# Substitutions in an antibody Fv against Head protein

The only arginine in this Head protein sequence sat on a strand facing the antibody's heavy chain. In the starting model, it offered its charge to an aspartate and its backbone to hydrogen bonds, while the rest of the Fv spread across nearby strands and loops.

Target sequence: MAKKLKVVIVTPQIEKNLSWVALQGTNDIYGHKYLLTDDGKKHEIIGRATQSVEANKKKIVDLLIKGKFDYSSAELV

Starting Fv: VH: QVQLVQSGAEVKKPGSSVKVSCKASGGIFSDYNIHWVRQAPGQGLEWMGIIFVADDYTYYNQRFKGRVTITADESTSTAYMELSSLRSEDTAVYYCAREPVYKESDDDEPVWGQGTLVTVSS VL: DIVMTQTPLSLSVTPGQPASISCRSSQSLLYYAGSNRLHWYLQKPGQSPQLLIYEASNRASGVPDRFSGSGSGTDFTLKISRVEAEDVGVYYCMQFLQLPRTFGQGTKLEIK

In silico complex, binder last:
Amino acid sequence: MAKKLKVVIVTPQIEKNLSWVALQGTNDIYGHKYLLTDDGKKHEIIGRATQSVEANKKKIVDLLIKGKFDYSSAELV
Amino acid sequence: QVQLVQSGAEVKKPGSSVKVSCKASGGIFSDYNIHWVRQAPGQGLEWMGIIFVADDYTYYNQRFKGRVTITADESTSTAYMELSSLRSEDTAVYYCAREPVYKESDDDEPVWGQGTLVTVSS
Amino acid sequence: DIVMTQTPLSLSVTPGQPASISCRSSQSLLYYAGSNRLHWYLQKPGQSPQLLIYEASNRASGVPDRFSGSGSGTDFTLKISRVEAEDVGVYYCMQFLQLPRTFGQGTKLEIK
């Protein structure tokens, strides 16, 4: 069952058509290809990292996607 | 004991290509992202690109204008960087470096390869 | 691309004296929870770069406590409280907030 997770921050690179999405509520980021948002759109994950021990303790993972990301929550699918 | 071991030094002619290998030991290869960084003699560090191994996605520094290709082979735990249309200014030491996708402790530091000297001369 | 500017580009320091290296970014490197996406590296002569300070202010494993990092946003400082002979080399700041990652020009530290 997919869990809706909180988007903590989005760091856009508009000129590069990229966004880093910090997603809170899980440390388990493997095996998922998309962020599914409430509008039904799937956003392909093209990179992943947990970029600090502090973020890991708070269960925050950083995901790279193409394009803008203007959402406050998403599911890993 | 994580190590990145790179292929040996190469001497190349202008217009040719070079492919540098970076073999990782220790850990699960797809738990890491691999970066490539070069350093021309007497110069600073220049970031070339990254492969997100688990995602099979590569991002390149546009300064190389499509001349760089970064790949990875999970079965051999080896990353590759190929630079084409070589010029004399591509003479540099080429480093690979890896960072964990998932950092569990402050001891999860990036690991750098020993560097590979590529000399481009006519 | 985020431009990283280091000053000074060269330092000559008497052993036992402090050293200070500045790094300025063209845009804020501040991330969630006060984390700054900036690392400091030392490249000793003939060696690969080694991580000294991660996320602006945290010492990497095995780095002596005479090294410290500070700053936030666009202005960062690496300090060495008492320079030793083994500290010679080139110091680089690097941002990792955005792709491509970018380095400062480097600061060469020498003992006089």

All structures here were computed, and every outcome reflects a prediction rather than a measured affinity. The variants form a ranked series, each built on and compared with the best design so far, called the current lead. Numbering is sequential along each chain and follows no antibody scheme.

## Step 1: heavy-chain D31R

Heavy-chain D31R, in CDR-H1, outperformed the starting design in silico. The aspartate had formed a hydrogen bond with target Y30, a loop residue, whereas the arginine lay against that tyrosine. Arginine's long aliphatic stem and flat guanidinium group suit an aromatic neighbour, which may explain the result.

Elsewhere, heavy-chain Y102 gained contact with target I29 and V61, while light-chain D1 lost its salt bridge to target K16. This variant became the current lead.

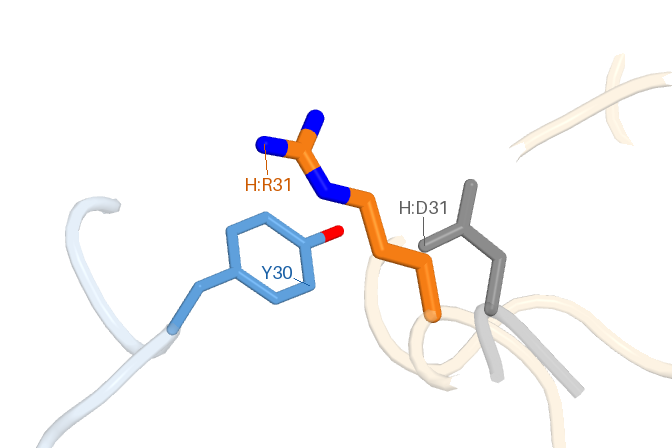
Heavy-chain D31R beside target Y30, with the old side chain in gray, the new one in orange and the target in blue. These views use one predicted model apiece and draw its polar contacts as dashes; the text counts only contacts that most of the models share.

## Step 2: light-chain Y32R and L99I

Pairing light-chain Y32R with L99I gave a predicted loss. In CDR-L1, the tyrosine had rested on target I9 and I60, but the arginine only grazed these residues and V8. In CDR-L3, the isoleucine kept the backbone hydrogen bond to target Q13 without the leucine's packing.

A charged group is probably a poor replacement for a ring over hydrophobic strand residues, although neither substitution was tested alone. Neither was kept.

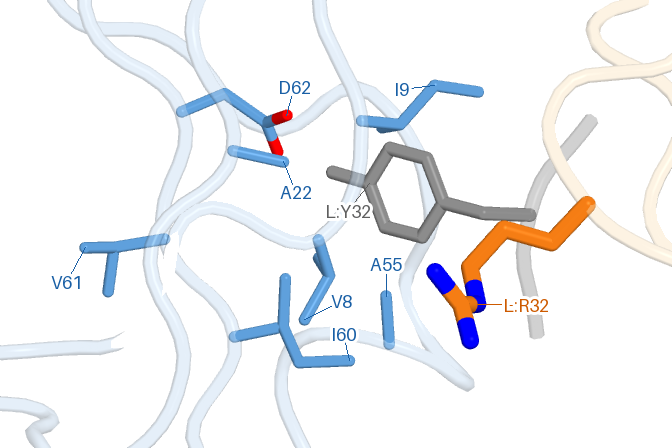
Light-chain Y32R with target residues including V8, I9 and I60.

## Step 3: heavy-chain E104L

The modelled interface deteriorated with heavy-chain E104L. This CDR-H3 position was peripheral in both forms: glutamate brushed target N27, and leucine brushed target V53 and N56. Farther away, heavy-chain D55 traded its hydrogen bond to the backbone of target R48 for packing against that residue. The contacts offered no clear explanation, and the glutamate stayed.

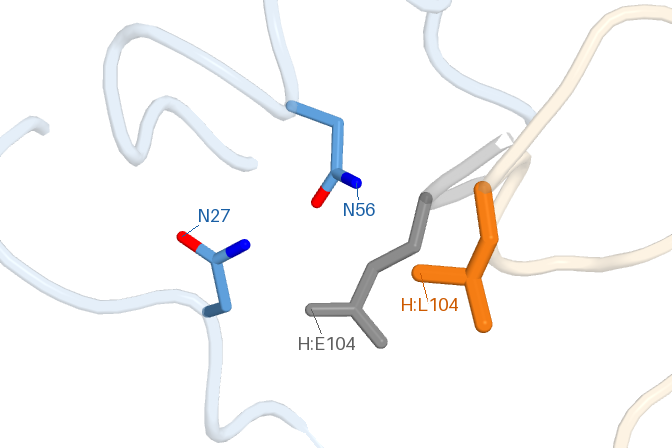
Heavy-chain E104L near target N27 and N56.

## Step 4: heavy-chain R31G

Heavy-chain R31G underperformed the current lead in silico. Without a side chain, the position hardly reached target Y30. The backbone pairing of heavy-chain V101 also slipped from target T50 to Q51.

Arginine had now ranked above both aspartate and glycine, suggesting that a side chain long enough to cover the tyrosine was useful here. Heavy-chain R31 was retained.

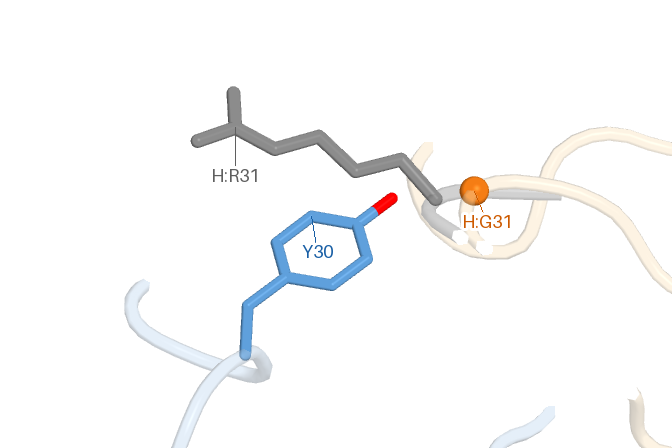
Heavy-chain R31G next to target Y30.

## Step 5: heavy-chain K103T and light-chain Q98G

A predicted loss followed heavy-chain K103T with light-chain Q98G. In CDR-H3, threonine preserved the backbone hydrogen bond to target N56 but gave up the lysine's contact with target V53. In CDR-L3, glutamine had leaned on target Q13 and bonded to the backbone of P12 and I14, whereas glycine made only a glancing contact with Q13.

Both substitutions shortened a side chain that had reached the target, so either could have been responsible. The current lead stood.

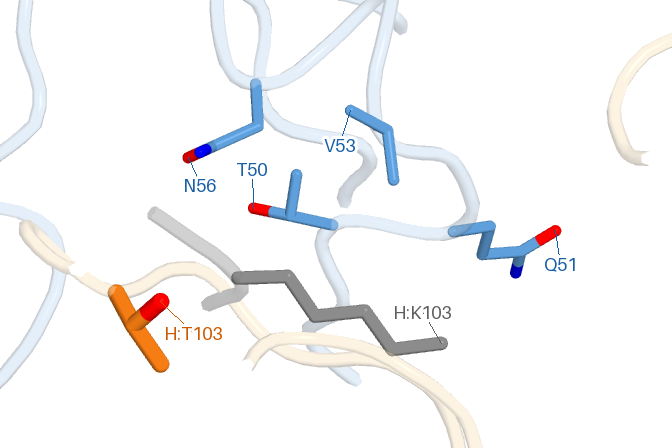
Heavy-chain K103T among target T50, Q51, V53 and N56.

## Step 6: heavy-chain A54L and Y102V

With heavy-chain A54L and Y102V, the modelled interface improved. The CDR-H2 alanine had scarcely reached target R48, but leucine settled against both R48 and Y30. In CDR-H3, the tyrosine had contacted target N27, I29, N56 and V61 and bonded to the N56 backbone. Valine kept N27 and I29, let go of N56 and V61, and added packing and a backbone hydrogen bond to Y30.

More nonpolar surface around target Y30 and the stem of R48 is a plausible reason, though the credit cannot be divided between the substitutions. Both were carried forward.

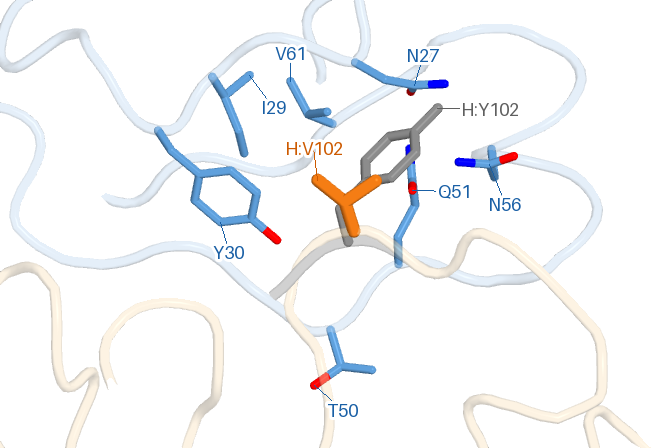
Heavy-chain Y102V with target residues including N27, I29, Y30, N56 and V61.

## Step 7: light-chain R37L and F96T

Light-chain R37L and F96T together produced a predicted gain. In CDR-L1, the arginine's salt bridge to target D62 gave way to leucine contacts with target Q51 and S52. In CDR-L3, phenylalanine had made no consistent target contact, while threonine formed a backbone hydrogen bond to Q51. Heavy-chain V101 also gained backbone pairing with target T50.

The smaller side chains may have let the target's T50–S52 loop seat more closely. Salt bridges carry a desolvation cost, so losing one need not be a net penalty. Both substitutions entered the current lead, their separate effects unresolved.

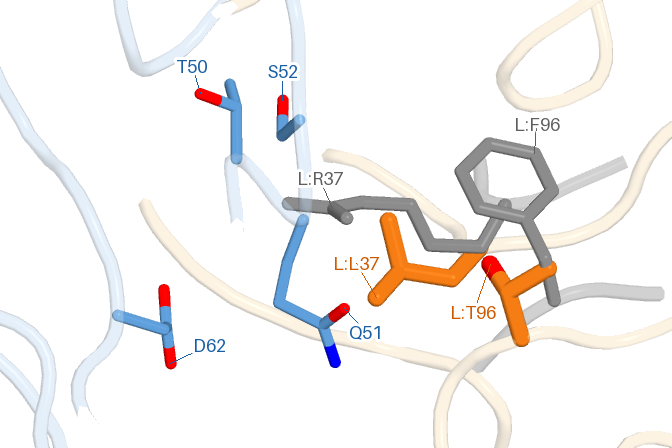
Light-chain R37L and F96T around target T50, Q51, S52 and D62.

## Step 8: heavy-chain V102D and light-chain Q98N

The variant with heavy-chain V102D and light-chain Q98N underperformed in silico. Aspartate formed a hydrogen bond to target N56 but abandoned the valine's contacts with N27, I29 and Y30. Asparagine still lay against target Q13 and I14, but lacked the glutamine's bonds to the P12 and I14 backbone.

A charge beside a largely nonpolar patch may have been costly, and so may an amide one methylene too short. Both substitutions were dropped.

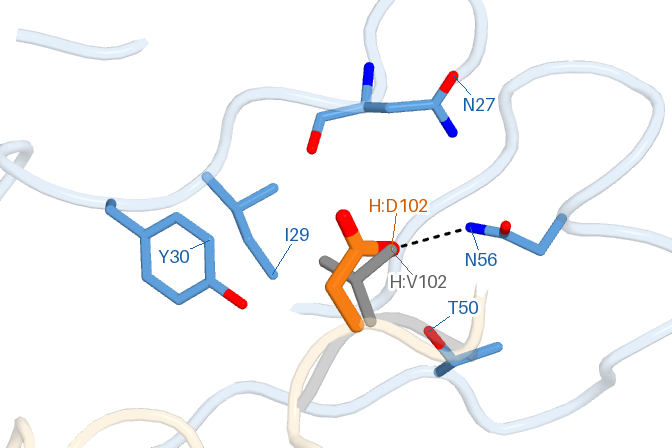
Heavy-chain V102D with target N27, I29, Y30, T50 and N56.

## Step 9: light-chain Y31S and Q98D

Combining light-chain Y31S and Q98D led to a predicted loss. The CDR-L1 tyrosine had spanned target I9, Q51 and S52 and formed a hydrogen bond to D62, while serine made no lasting contact. The CDR-L3 aspartate bonded to target Q13 in place of the glutamine's broader hold on P12–I14.

The pose shifted as well, and heavy-chain V101 lost its pairing with target T50. Removing the ring may have taken away a brace, but the aspartate could also have contributed. The current lead was unchanged.

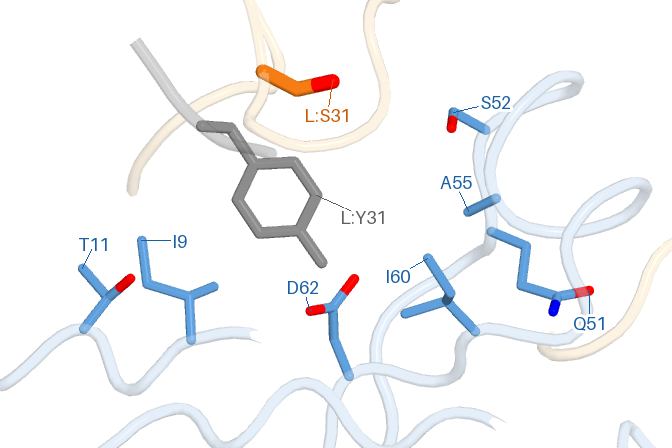
Light-chain Y31S with target residues including I9, Q51, S52 and D62.

## Step 10: light-chain E55K

The modelled interface deteriorated sharply with light-chain E55K. The CDR-L2 glutamate had rested against target S52 and E54, with hydrogen bonds to S52 and the backbone of V53. Lysine kept the S52 interactions and made a salt bridge with E54, but lost the V53 bond. Heavy-chain K103 also lost its hold on target T50.

Target V53 sat at the start of a helix, where unpaired backbone NH groups typically welcome a carboxylate. The glutamate probably capped that helix, a job lysine cannot do. The substitution was rejected.

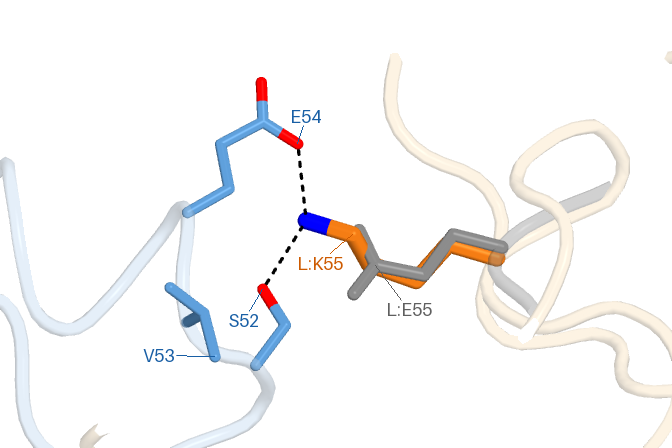
Light-chain E55K beside target S52, V53 and E54.

## Step 11: light-chain T96R

Light-chain T96R roughly matched the current lead in silico. In place of threonine's backbone hydrogen bond to target Q51, arginine lay along Q51 and bonded to the backbone of T50 and Q51. Light-chain Y54 gained a hydrogen bond to target E54, while light-chain Q98 lost its packing against target I14.

The added interactions may only have repaid the cost of ordering and desolvating a long, charged side chain. Threonine stayed.

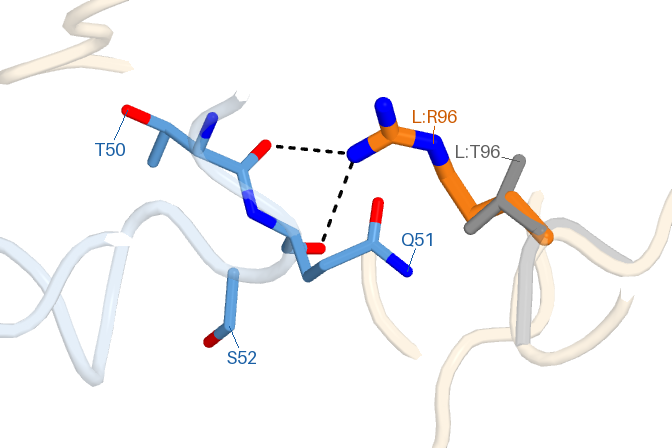
Light-chain T96R alongside target T50, Q51 and S52.

## Step 12: heavy-chain D55E and Y59R

Heavy-chain D55E and Y59R, both in CDR-H2, brought a predicted loss. Glutamate retained the aspartate's contacts with target I46 and G47 and its salt bridge to R48, and added packing against R48. Arginine stayed against target L18 and replaced the tyrosine's hydrogen bond to E15 with a salt bridge.

These contacts looked no poorer than before, so they did not account for the outcome. Neither substitution was adopted.

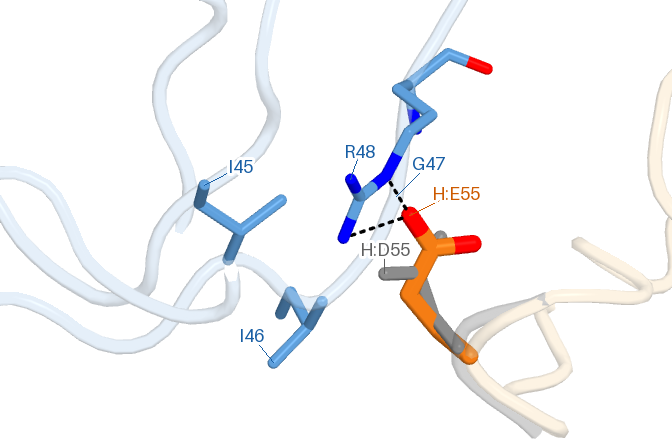
Heavy-chain D55E with target I45, I46, G47 and R48.

## Step 13: heavy-chain V101P and V102T

Heavy-chain V101P with V102T underperformed in silico. Heavy-chain V101 had contacted target Y30 and R48 and paired with the T50 backbone, whereas proline met target V53 instead. Threonine only skimmed T50, losing the neighbouring valine's contacts with target N27, I29 and Y30.

Proline has no backbone NH and restricts loop geometry, so it may have disrupted this stretch of CDR-H3. The more polar threonine could share the blame. Both valines were kept.

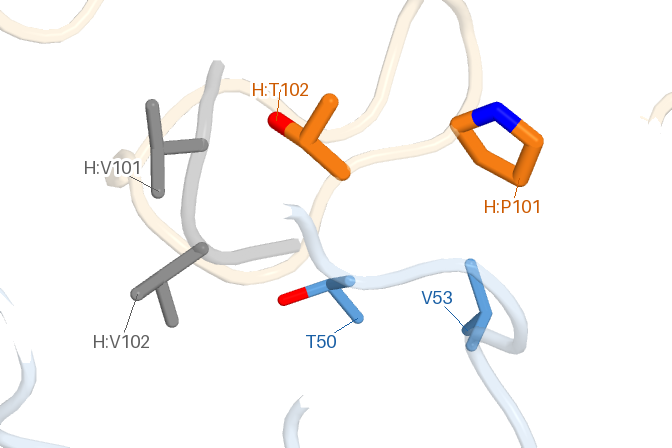
Heavy-chain V101P and V102T near target T50 and V53, with the old binder laid onto the new pose.

## Step 14: light-chain S35G

The result of light-chain S35G was a predicted loss. The CDR-L1 serine had only a marginal contact with target S52, and glycine had no persistent one. Elsewhere, light-chain Q98 lost interactions with target Q13 and I14.

Glycine may have loosened the loop, but the direct contacts explained little. Serine remained in the current lead.

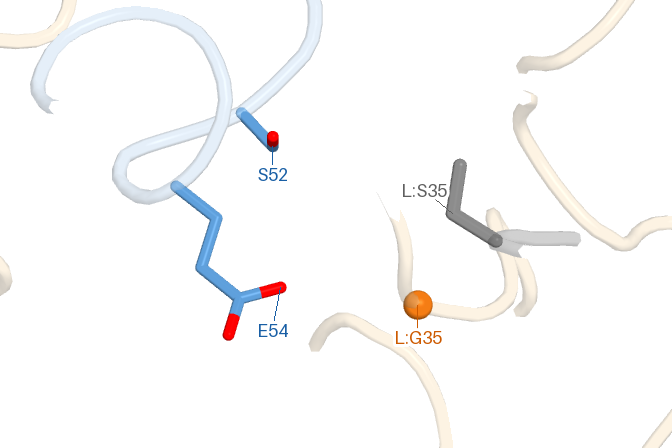
Light-chain S35G near target S52 and E54.

## Step 15: heavy-chain Y57F and light-chain E55R

A large predicted loss came with heavy-chain Y57F and light-chain E55R. In CDR-H2, phenylalanine rested on target I46 as tyrosine had. In CDR-L2, arginine formed a salt bridge with target E54 but lost the glutamate's packing and its hydrogen bonds to S52 and the V53 backbone.

The resemblance to light-chain E55K makes the charge reversal the likelier cause, although a cost from removing the tyrosine hydroxyl cannot be excluded. Neither substitution was carried forward.

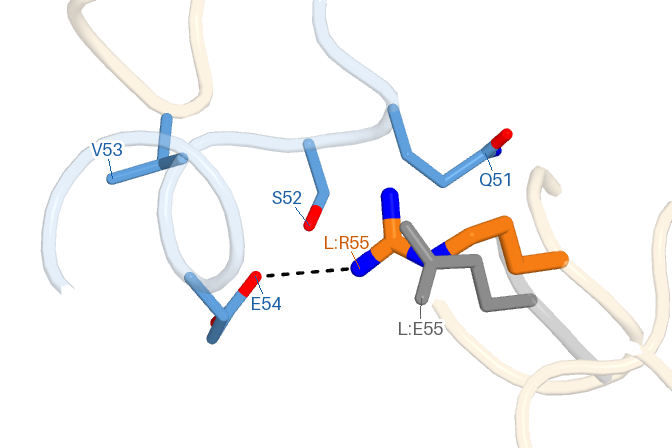
Light-chain E55R with target Q51, S52, V53 and E54.

## The best design

The variant from step 7 ranked highest and far outperformed the start in silico. It carried heavy-chain D31R, A54L and Y102V, together with light-chain R37L and F96T.

Final Fv: VH: QVQLVQSGAEVKKPGSSVKVSCKASGGIFSRYNIHWVRQAPGQGLEWMGIIFVLDDYTYYNQRFKGRVTITADESTSTAYMELSSLRSEDTAVYYCAREPVVKESDDDEPVWGQGTLVTVSS VL: DIVMTQTPLSLSVTPGQPASISCRSSQSLLYYAGSNLLHWYLQKPGQSPQLLIYEASNRASGVPDRFSGSGSGTDFTLKISRVEAEDVGVYYCMQTLQLPRTFGQGTKLEIK

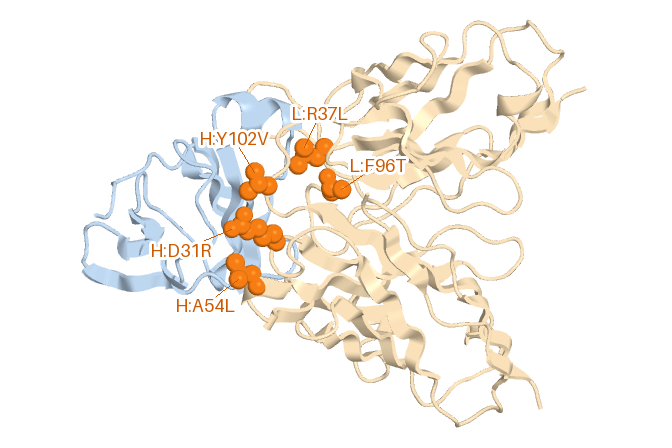
The whole final complex, with the target in pale blue, the binder in pale orange and the side chains that differ from the start as orange spheres.

## What this target wants from a binder

Around target Y30 and R48, the predictions favored nonpolar cover: a long side chain at heavy-chain 31 and aliphatic ones at heavy-chain 54, 101 and 102. Heavy-chain V101 also paired with the backbone of target T50, and heavy-chain D55 met the charge of R48. Of these positions, only 31 was varied alone.

At the start of the target's helix, the clearest preference was for glutamate over a positive residue at light-chain 55. Beside target Q51 and S52, the favored combination was tyrosine at light-chain 31, leucine at 37, and threonine or arginine at 96. On the evidence of paired substitutions, the models also preferred aromatic light-chain Y32 over the hydrophobic strands, and light-chain Q98, whose amide reached the target's P12–I14 backbone.

The predictions argued most strongly against a positive charge at light-chain 55. They also disfavored variants with glycine at heavy-chain 31 or light-chain 35, leucine at heavy-chain 104, proline or small polar residues in place of the CDR-H3 valines, or a shorter side chain at light-chain 98. A new salt bridge was no guarantee of a predicted gain, and close packing and hydrogen bonds to the target's backbone were generally the features to preserve.